Interviewer: The target is a DUF427 domain-containing protein from bacteria, possibly just one domain of it, with the sequence MPQSPTAQVSIRHYHGTVTVRFIDAVLASTSHALSVRDDSTREEQVFIPFGDIYFEFLERSVSAEACPVKGEATLWTVRAMGRSVPDTMRSYGQNEASGPLREYGLFDPRKVSVELTPADAPAT

The starting design is a 91-residue minibinder: SLNEAKNVLKANGAKLLYEDKDGRMASFKSPKGKYVTVRDDIDEDGDEVWSLVIVTKKEFLKYGPDILNAYNMIFEAFDEEDLEKIVKEFA

A model of the two together, with the target as the first chain:
């Protein structure tokens, strides 16, 4: 029997642009996102570097949850367009010195628009 | 090829620590004191990639040569530019 896979994620650079919107507000725009894939569930999520997130629309929540693979999650509320939407972005490993995702945020695509624009298809 | 990945790591100041006897995997120490282990690999779509882990000394010593199979977070790089971005940011 092959060894059962441990809970493992694969992290790769996303080749393209990611834009996150809430209604008309642009919450984030980046060409430096990471694509993170859970190898056991095949779920794929796009993480946006903090430097490309407009934190003026975000408030850190007091709520936190642990993820066995990604570490402790900090929850963020989006406040924009006269609305307040809790648990719209998550960040991981904020209390850890070395987590690879510690300066990245994950937006919930059910609550905000996450538009992925791949880099040009197979030109040259 | 692993040689191309090794060249990228060396060009970014990393020092080779060891390489397996089949030349499929190599480990480096970065200028910032991180430990990088890299191998040639194939992703789930069948594309050639480099798989690498970037860890602390404690983690490197804990897992040893098996770290790419045991560690919970694996980076994948499709080309030299992608690998260099990962190395510069995380290593």
């Amino acid at each position: 029997m092959p060894q059962s896979p441990t809970a493992q994620v694969s992290i790769r650079h996303y080749h393209g642009t990611v834009t996150v919107r809430f209604i008309d507000a642009v919450l984030a725009s980046t060409s430096h996102a990471l694509s993170v894939r859970d190898d056991s569930t095949r779920e794929e999520q796009v993480f946006i570097p903090f430097g490309d997130i407009y934190f003026e629309f975000l408030e850190r929540s007091v709520s936190a949850e642990a993820c066995p693979v990604k570490g402790e999650a900090t929850l963020w509320t989006v406040r924009a367009m006269g609305r307040s939407v809790p648990d719209t972005m998550r960040s991981y490993g904020q209390n850890e010195a070395s987590g690879p995702l510690r300066e990245y945020g994950l937006f919930d695509p059910r609550k905000v628009s996450v538009e992925l624009t791949p880099a040009d298809a197979p030109a040259t | 090829s692993l040689n191309e990945a090794k060249n990228v790591l060396k060009a970014n100041g990393a020092k080779l620590l060891y390489e397996d006897k089949d030349g499929r995997m190599a480990s480096f120490k970065s200028p910032k004191g991180k430990y990088v282990t890299v191998r040639d690999d194939i992703d789930e779509d069948g594309d050639e990639v480099w798989s690498l882990v970037i860890v602390t000394k404690k983690e490197f010593l804990k897992y040893g040569p098996d770290i790419l199979n045991a560690y919970n977070m694996i980076f994948e790089a499709f080309d030299e530019e992608d690998l260099e971005k990962i190395v510069k940011e995380f290593a």

Where do they meet?

Designer: The binder's fifth strand pairs with the target strand carrying V9 and I11. Binder side chains also reach the target's loop around P100, its Y104, and its arginines R12, R37 and R42. All structures and binding changes here are a computational model's predictions, not observations.

Interviewer: Take F75W. The binder's F75, on the pairing strand, rests against target I11 and P100. Where does this variant stand relative to the starting design?

Designer: Level with it in predicted binding. Tryptophan keeps those contacts and reaches target L34, so the patch seems to accept a larger ring without rewarding it. F75 stays.

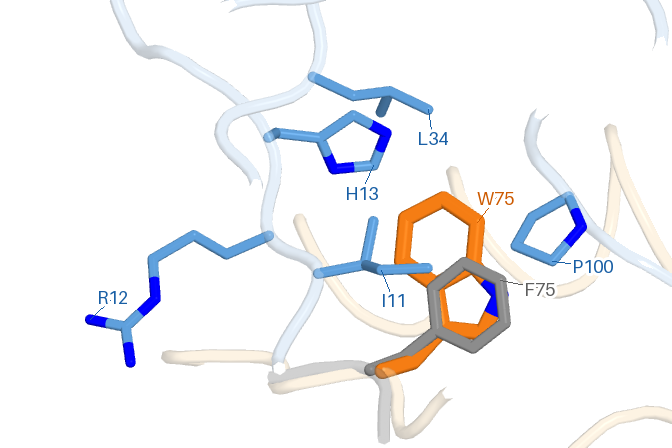
F75W near target I11, L34 and P100, with the old side chain gray, the new one orange and target residues blue. Only one of the repeated predictions is pictured each time, with dashes for its possible hydrogen bonds; the text goes by what most predictions agree on, which may be fewer bonds.

Interviewer: E89, on the binder's third helix, hydrogen-bonds to target Y104. Is E89F a stronger binder or a weaker one?

Designer: Neither, the model says. Phenylalanine only grazes Y104, while binder M73 picks up target S98. The hydrogen bond looks dispensable, but the replacement isn't kept.

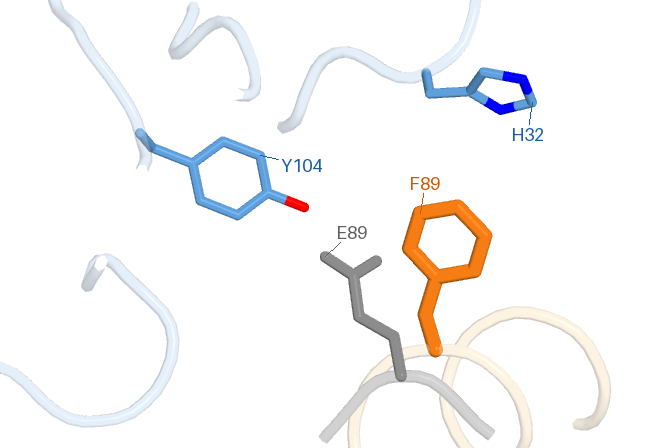
E89F with target H32 and Y104.

Interviewer: Binder loop residue E44 lies against target R37 and forms salt bridges with it and R42, close to the like-charged D39. Would E44D leave binding unaffected?

Designer: Yes, essentially, as predicted. The shorter aspartate retains only the R37 bridge but also escapes D39, which may offset the loss. E44 remains.

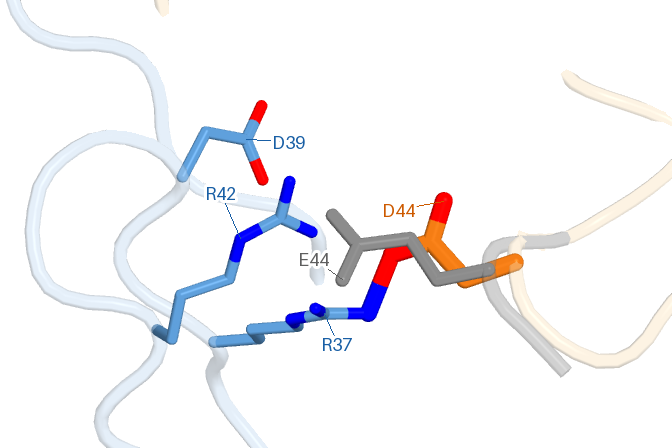
E44D with target R37, D39 and R42.

Interviewer: D43, on the binder's third strand, makes a salt bridge with target R12. Is D43W likely to gain or lose affinity?

Designer: Predicted affinity holds. Tryptophan merely brushes R12 and R37, and binder E44 stops packing against R37. The bridge apparently contributes little, and the starting design stands.

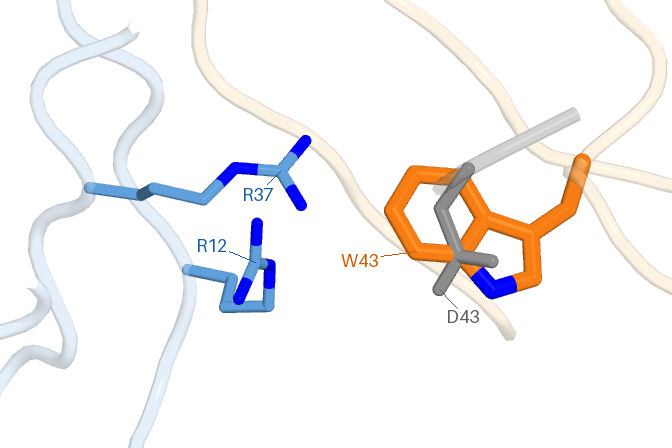
D43W with target R12 and R37.

Interviewer: M73, on the binder's pairing strand, nestles among target V9, I11, K70, P100 and L101. How would you classify the effect of M73F on binding?

Designer: Increased, by prediction, making this the best design so far. Phenylalanine keeps those neighbors and adds target G99, while binder I74 shifts from target Q8 to S10. A broad, rigid ring probably fills this largely nonpolar pocket better than flexible methionine.

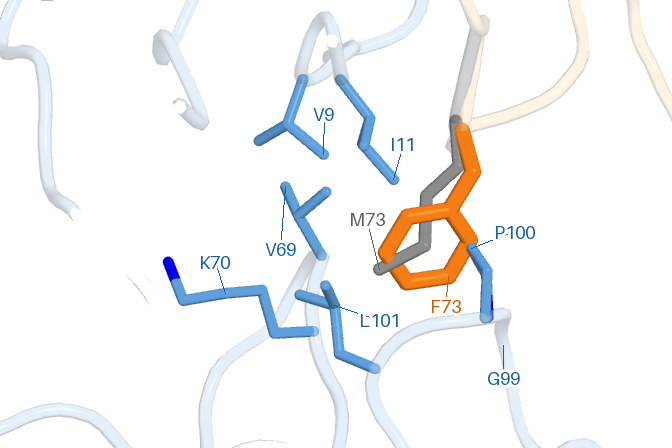
M73F among target V9, I11, K70, G99, P100 and L101.

Interviewer: On the binder's third helix, D82 now hydrogen-bonds to target H15. Where does D82Q stand against the best design so far?

Designer: Behind it in predicted binding, so D82 stays. Glutamine hardly reaches H15, and a new hydrogen bond from binder E89 to target H13 doesn't compensate. A charged carboxylate may suit this histidine better than a neutral amide.

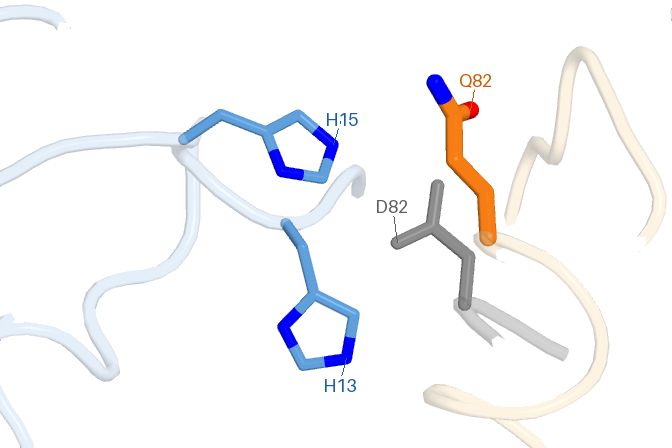
D82Q with target H13 and H15.

Interviewer: Consider E44D with F73 in place. The binder's E44 still lies on target R37 and bridges to R37 and R42. Stronger or weaker?

Designer: Neither; computed binding is equivalent. This time aspartate packs against R37, bridges to R42 and sits near D39. Either acid seems able to find an arginine, and E44 is retained.

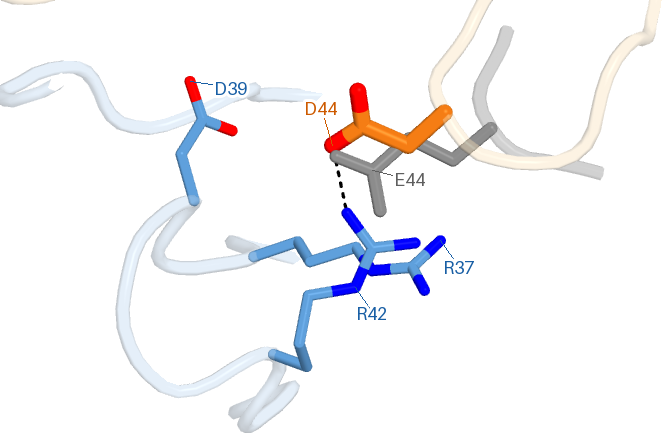
E44D beside target R37, D39 and R42.

Interviewer: Next door in the binder loop, D45 has no steady contact with the target. Would D45E leave binding as it is?

Designer: Yes, that is the prediction. Glutamate finds no lasting partner either, so the extra length presumably has nothing to act on. It isn't adopted.

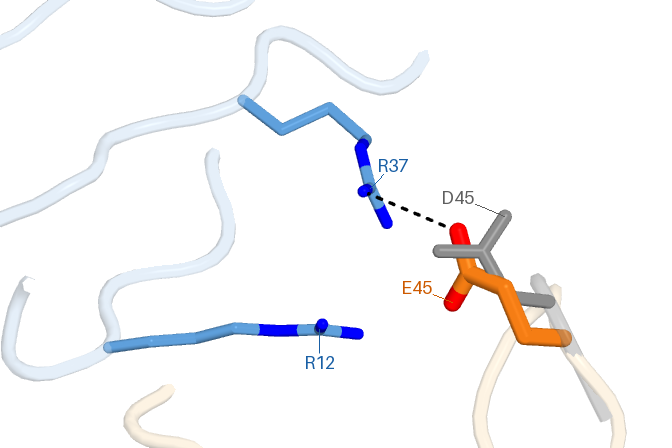
D45E with target R12 and R37.

Interviewer: The binder's F73 sits among target V9, I11, K70, G99, P100 and L101. Should F73L gain or lose affinity?

Designer: It is expected to lose affinity. Leucine touches V69 but gives up K70, G99 and L101, and the hydrogen bonds from binder L68 to target Q8 and binder N72 to target V69 disappear. Leucine is nonpolar but probably too short to span the pocket. F73 stays.

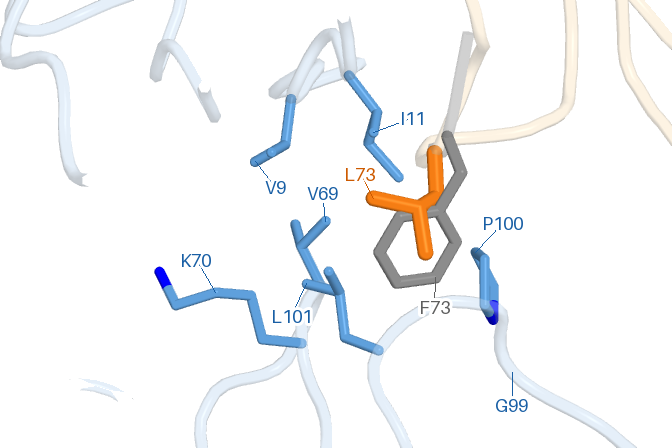
F73L among target V9, I11, V69, K70, P100 and L101.

Interviewer: Back to the binder's D82 and its hydrogen bond with target H15. Is binding increased, decreased or unchanged by D82E?

Designer: Unchanged in the model, so D82 remains. Glutamate preserves the bond and leans on H15. Since glutamine is nearly the same size and fares worse, charge appears to matter more than length.

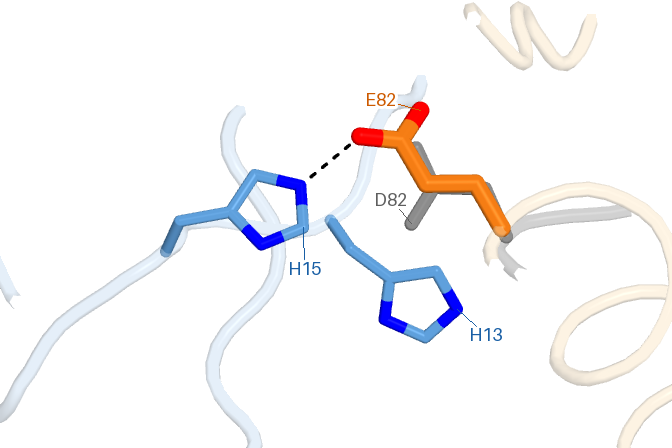
D82E with target H13 and H15.

Interviewer: Binder I74 pairs through its backbone with target V9 and I11, and rests on S10. Where does I74N stand?

Designer: Behind the best design so far, as computed, and it is set aside. Asparagine keeps the pairing and hydrogen-bonds to S10, but the packing goes, as does binder D82's bond to target H15. A small polar group seems a poor exchange for bulk against this strand.

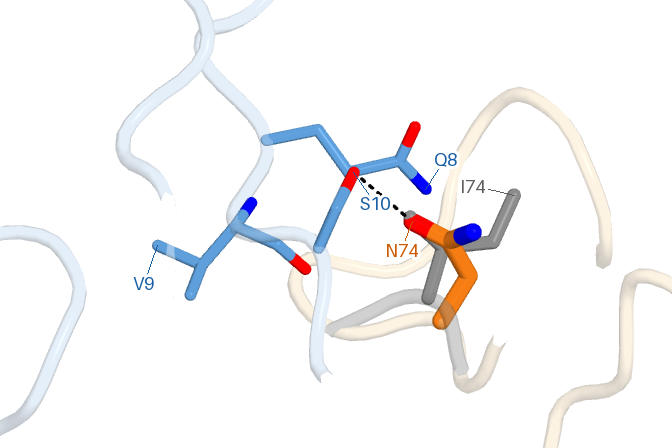
I74N with target Q8, V9 and S10.

Interviewer: N72, in the binder loop just before the pairing strand, hydrogen-bonds to the backbones of target V9 and V69. Is N72R stronger or weaker?

Designer: Stronger, the model predicts, and it becomes the best design so far. Arginine keeps those bonds, lies against V69 and forms a salt bridge with target E96. Its long stem and positive tip likely reach partners that asparagine cannot.

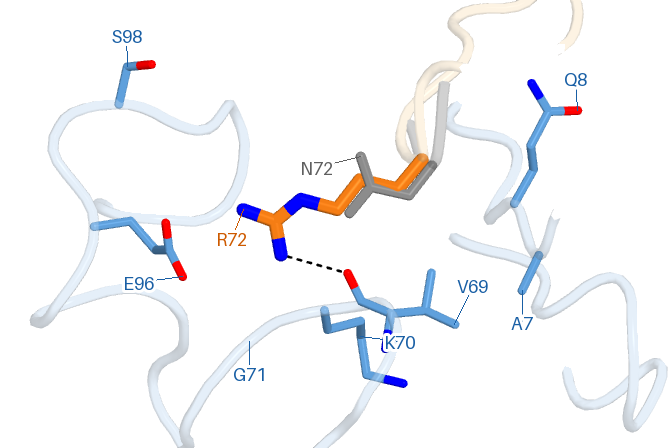
N72R with target V69, K70, G71, E96 and S98.

Interviewer: With R72 alongside, binder F73 contacts target V9, I11, K70, P100 and L101. Would F73L leave binding unaffected here?

Designer: No, predicted binding drops, and F73 is retained. Leucine again misses K70 and L101, and binder R72 loses its bridge to target E96. The ring may help position its neighbors as well as fill the pocket.

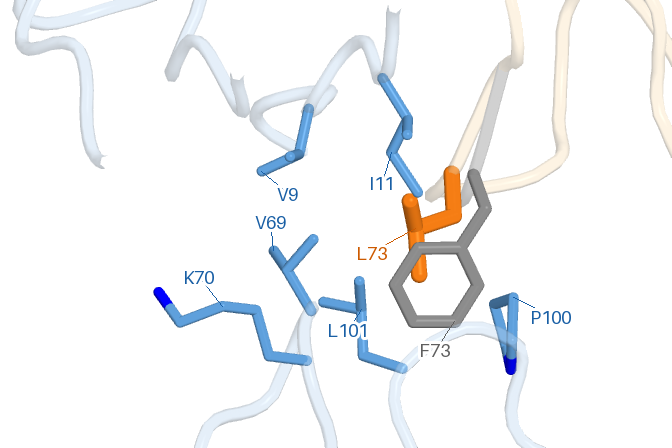
F73L with target V9, I11, K70, P100 and L101.

Interviewer: What about I74D, replacing the binder isoleucine that pairs with target V9 and I11 and leans on S10? A gain or a loss?

Designer: A predicted loss, so I74 stays. Aspartate keeps the pairing, hydrogen-bonds to S10 and touches target A7, but binder R72 no longer packs on target V69, nor binder F73 on target L101. As with asparagine, bonding to S10 apparently cannot make up for poorer packing.

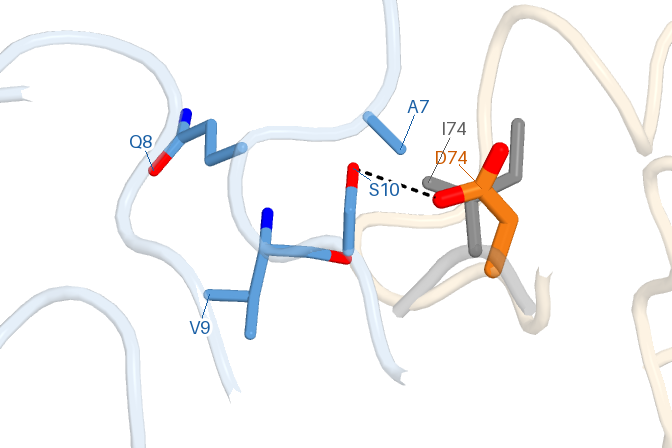
I74D with target A7, Q8, V9 and S10.

Interviewer: Further along that strand, binder E76 pairs with the backbone of target I11, and packs against R12 with a salt bridge. How do you classify E76N?

Designer: Computed binding is unchanged. Asparagine maintains the pairing and packing, with a hydrogen bond to R12 in place of the bridge. A neutral polar partner seems sufficient, though E76 is kept.

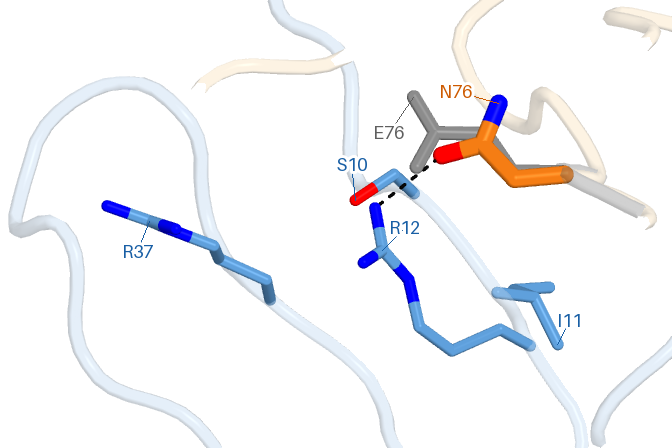
E76N with target S10, I11, R12 and R37.

Interviewer: The binder's F75 still covers target I11 and P100. Where does F75K stand?

Designer: Far behind the best design so far in predicted binding. Lysine makes only glancing contact with either residue. It probably leaves a nonpolar patch poorly covered while bringing a charge to it, whereas phenylalanine and tryptophan both cover it. F75 stays.

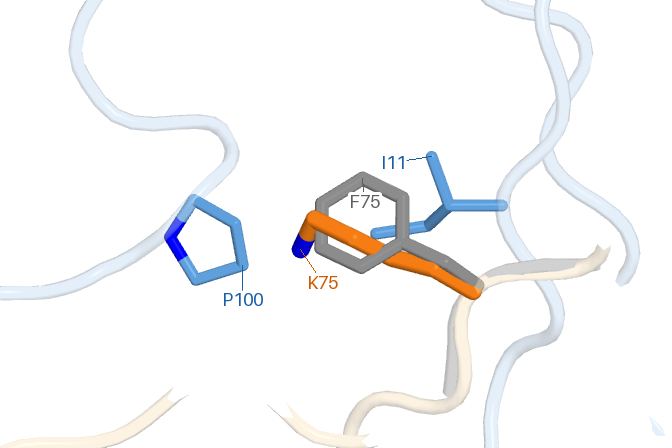
F75K with target I11 and P100.

Interviewer: F73W replaces the binder ring held among target V9, I11, K70, P100 and L101. Stronger or weaker?

Designer: Equivalent, according to the model. Tryptophan touches the same residues, while binder I74 comes off target S10 and binder F90 off target L34. The pocket seems to favor an aromatic ring, with no benefit from further size. F73 remains.

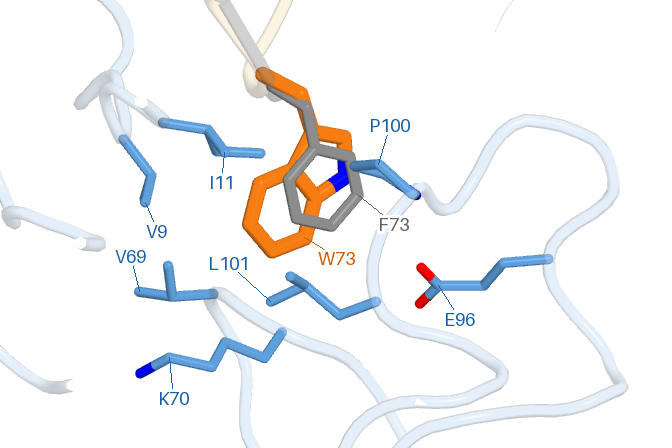
F73W among target V9, I11, K70, P100 and L101.

Interviewer: Binder I74 has its backbone bonds to target V9 and I11 and its side chain on S10. Would I74Y leave binding unaffected?

Designer: No, predicted binding rises, giving a new best design so far. Tyrosine keeps the pairing, spreads over target Q8, V9, S10 and D39, and hydrogen-bonds to R37 and D39. That comes despite binder D43 losing target R12 and binder F90 losing target L34. Unlike asparagine or aspartate, it offers a broad surface and a far-reaching polar tip, which probably explains the difference.

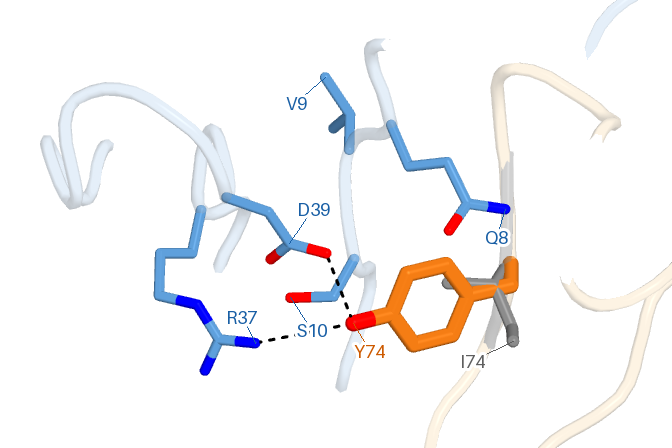
I74Y with target Q8, V9, S10, R37 and D39.

Interviewer: I86, on the binder's third helix, rests against target H13. Is I86V likely to gain or lose affinity?

Designer: Neither is predicted, and I86 stays. Valine scarcely touches H13, and binder D82 loses its bond to target H15. The contacts don't explain why that costs nothing, and it cautions against blaming the D82Q result on that bond alone.

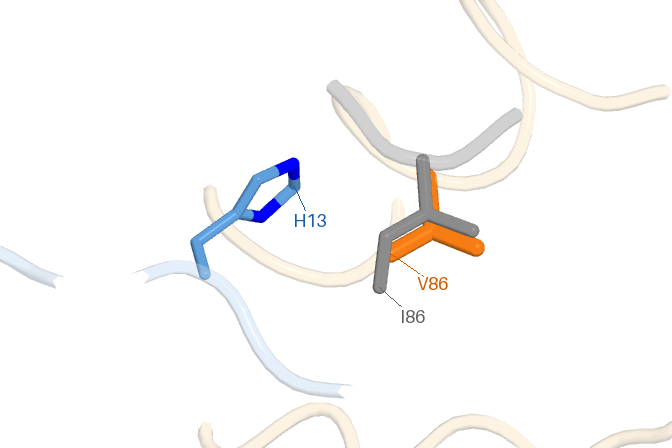
I86V with target H13.

Interviewer: Which design comes out best overall?

Designer: The one carrying N72R/M73F/I74Y, which is predicted to bind far better than the start, with a confidently modelled interface. Its sequence is SLNEAKNVLKANGAKLLYEDKDGRMASFKSPKGKYVTVRDDIDEDGDEVWSLVIVTKKEFLKYGPDILNAYRFYFEAFDEEDLEKIVKEFA

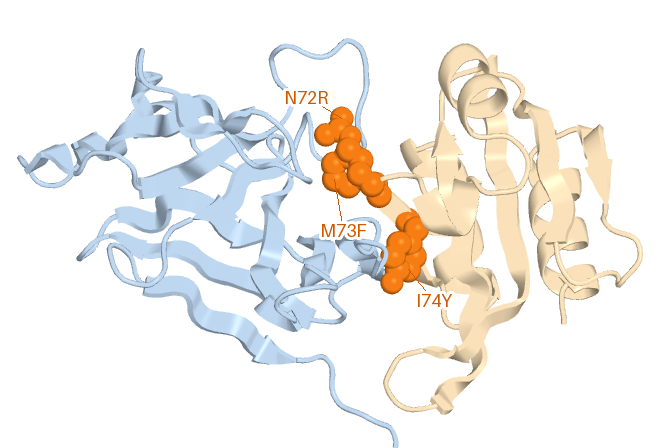
The final complex, with the target pale blue, the binder pale orange and the side chains that differ from the start as orange spheres.

Interviewer: So what does this target want from a binder?

Designer: The predictions favor a strand paired with target V9 and I11, with large side chains at binder positions 72 to 75. Arginine at 72 reaches target V69 and E96. Phenylalanine or tryptophan at 73 fills the pocket between target V9, I11, K70, P100 and L101. Tyrosine at 74 lies along the target strand and bonds to R37 and D39, and an aromatic ring at 75 covers target I11 and P100. Further out, an acid is preferred at binder position 82, near target H15, while positions 43 to 45, 76, 86 and 89 tolerate the replacements tried.

The predictions argue against leucine at binder position 73, small polar residues at 74, glutamine at 82 and, above all, lysine at 75.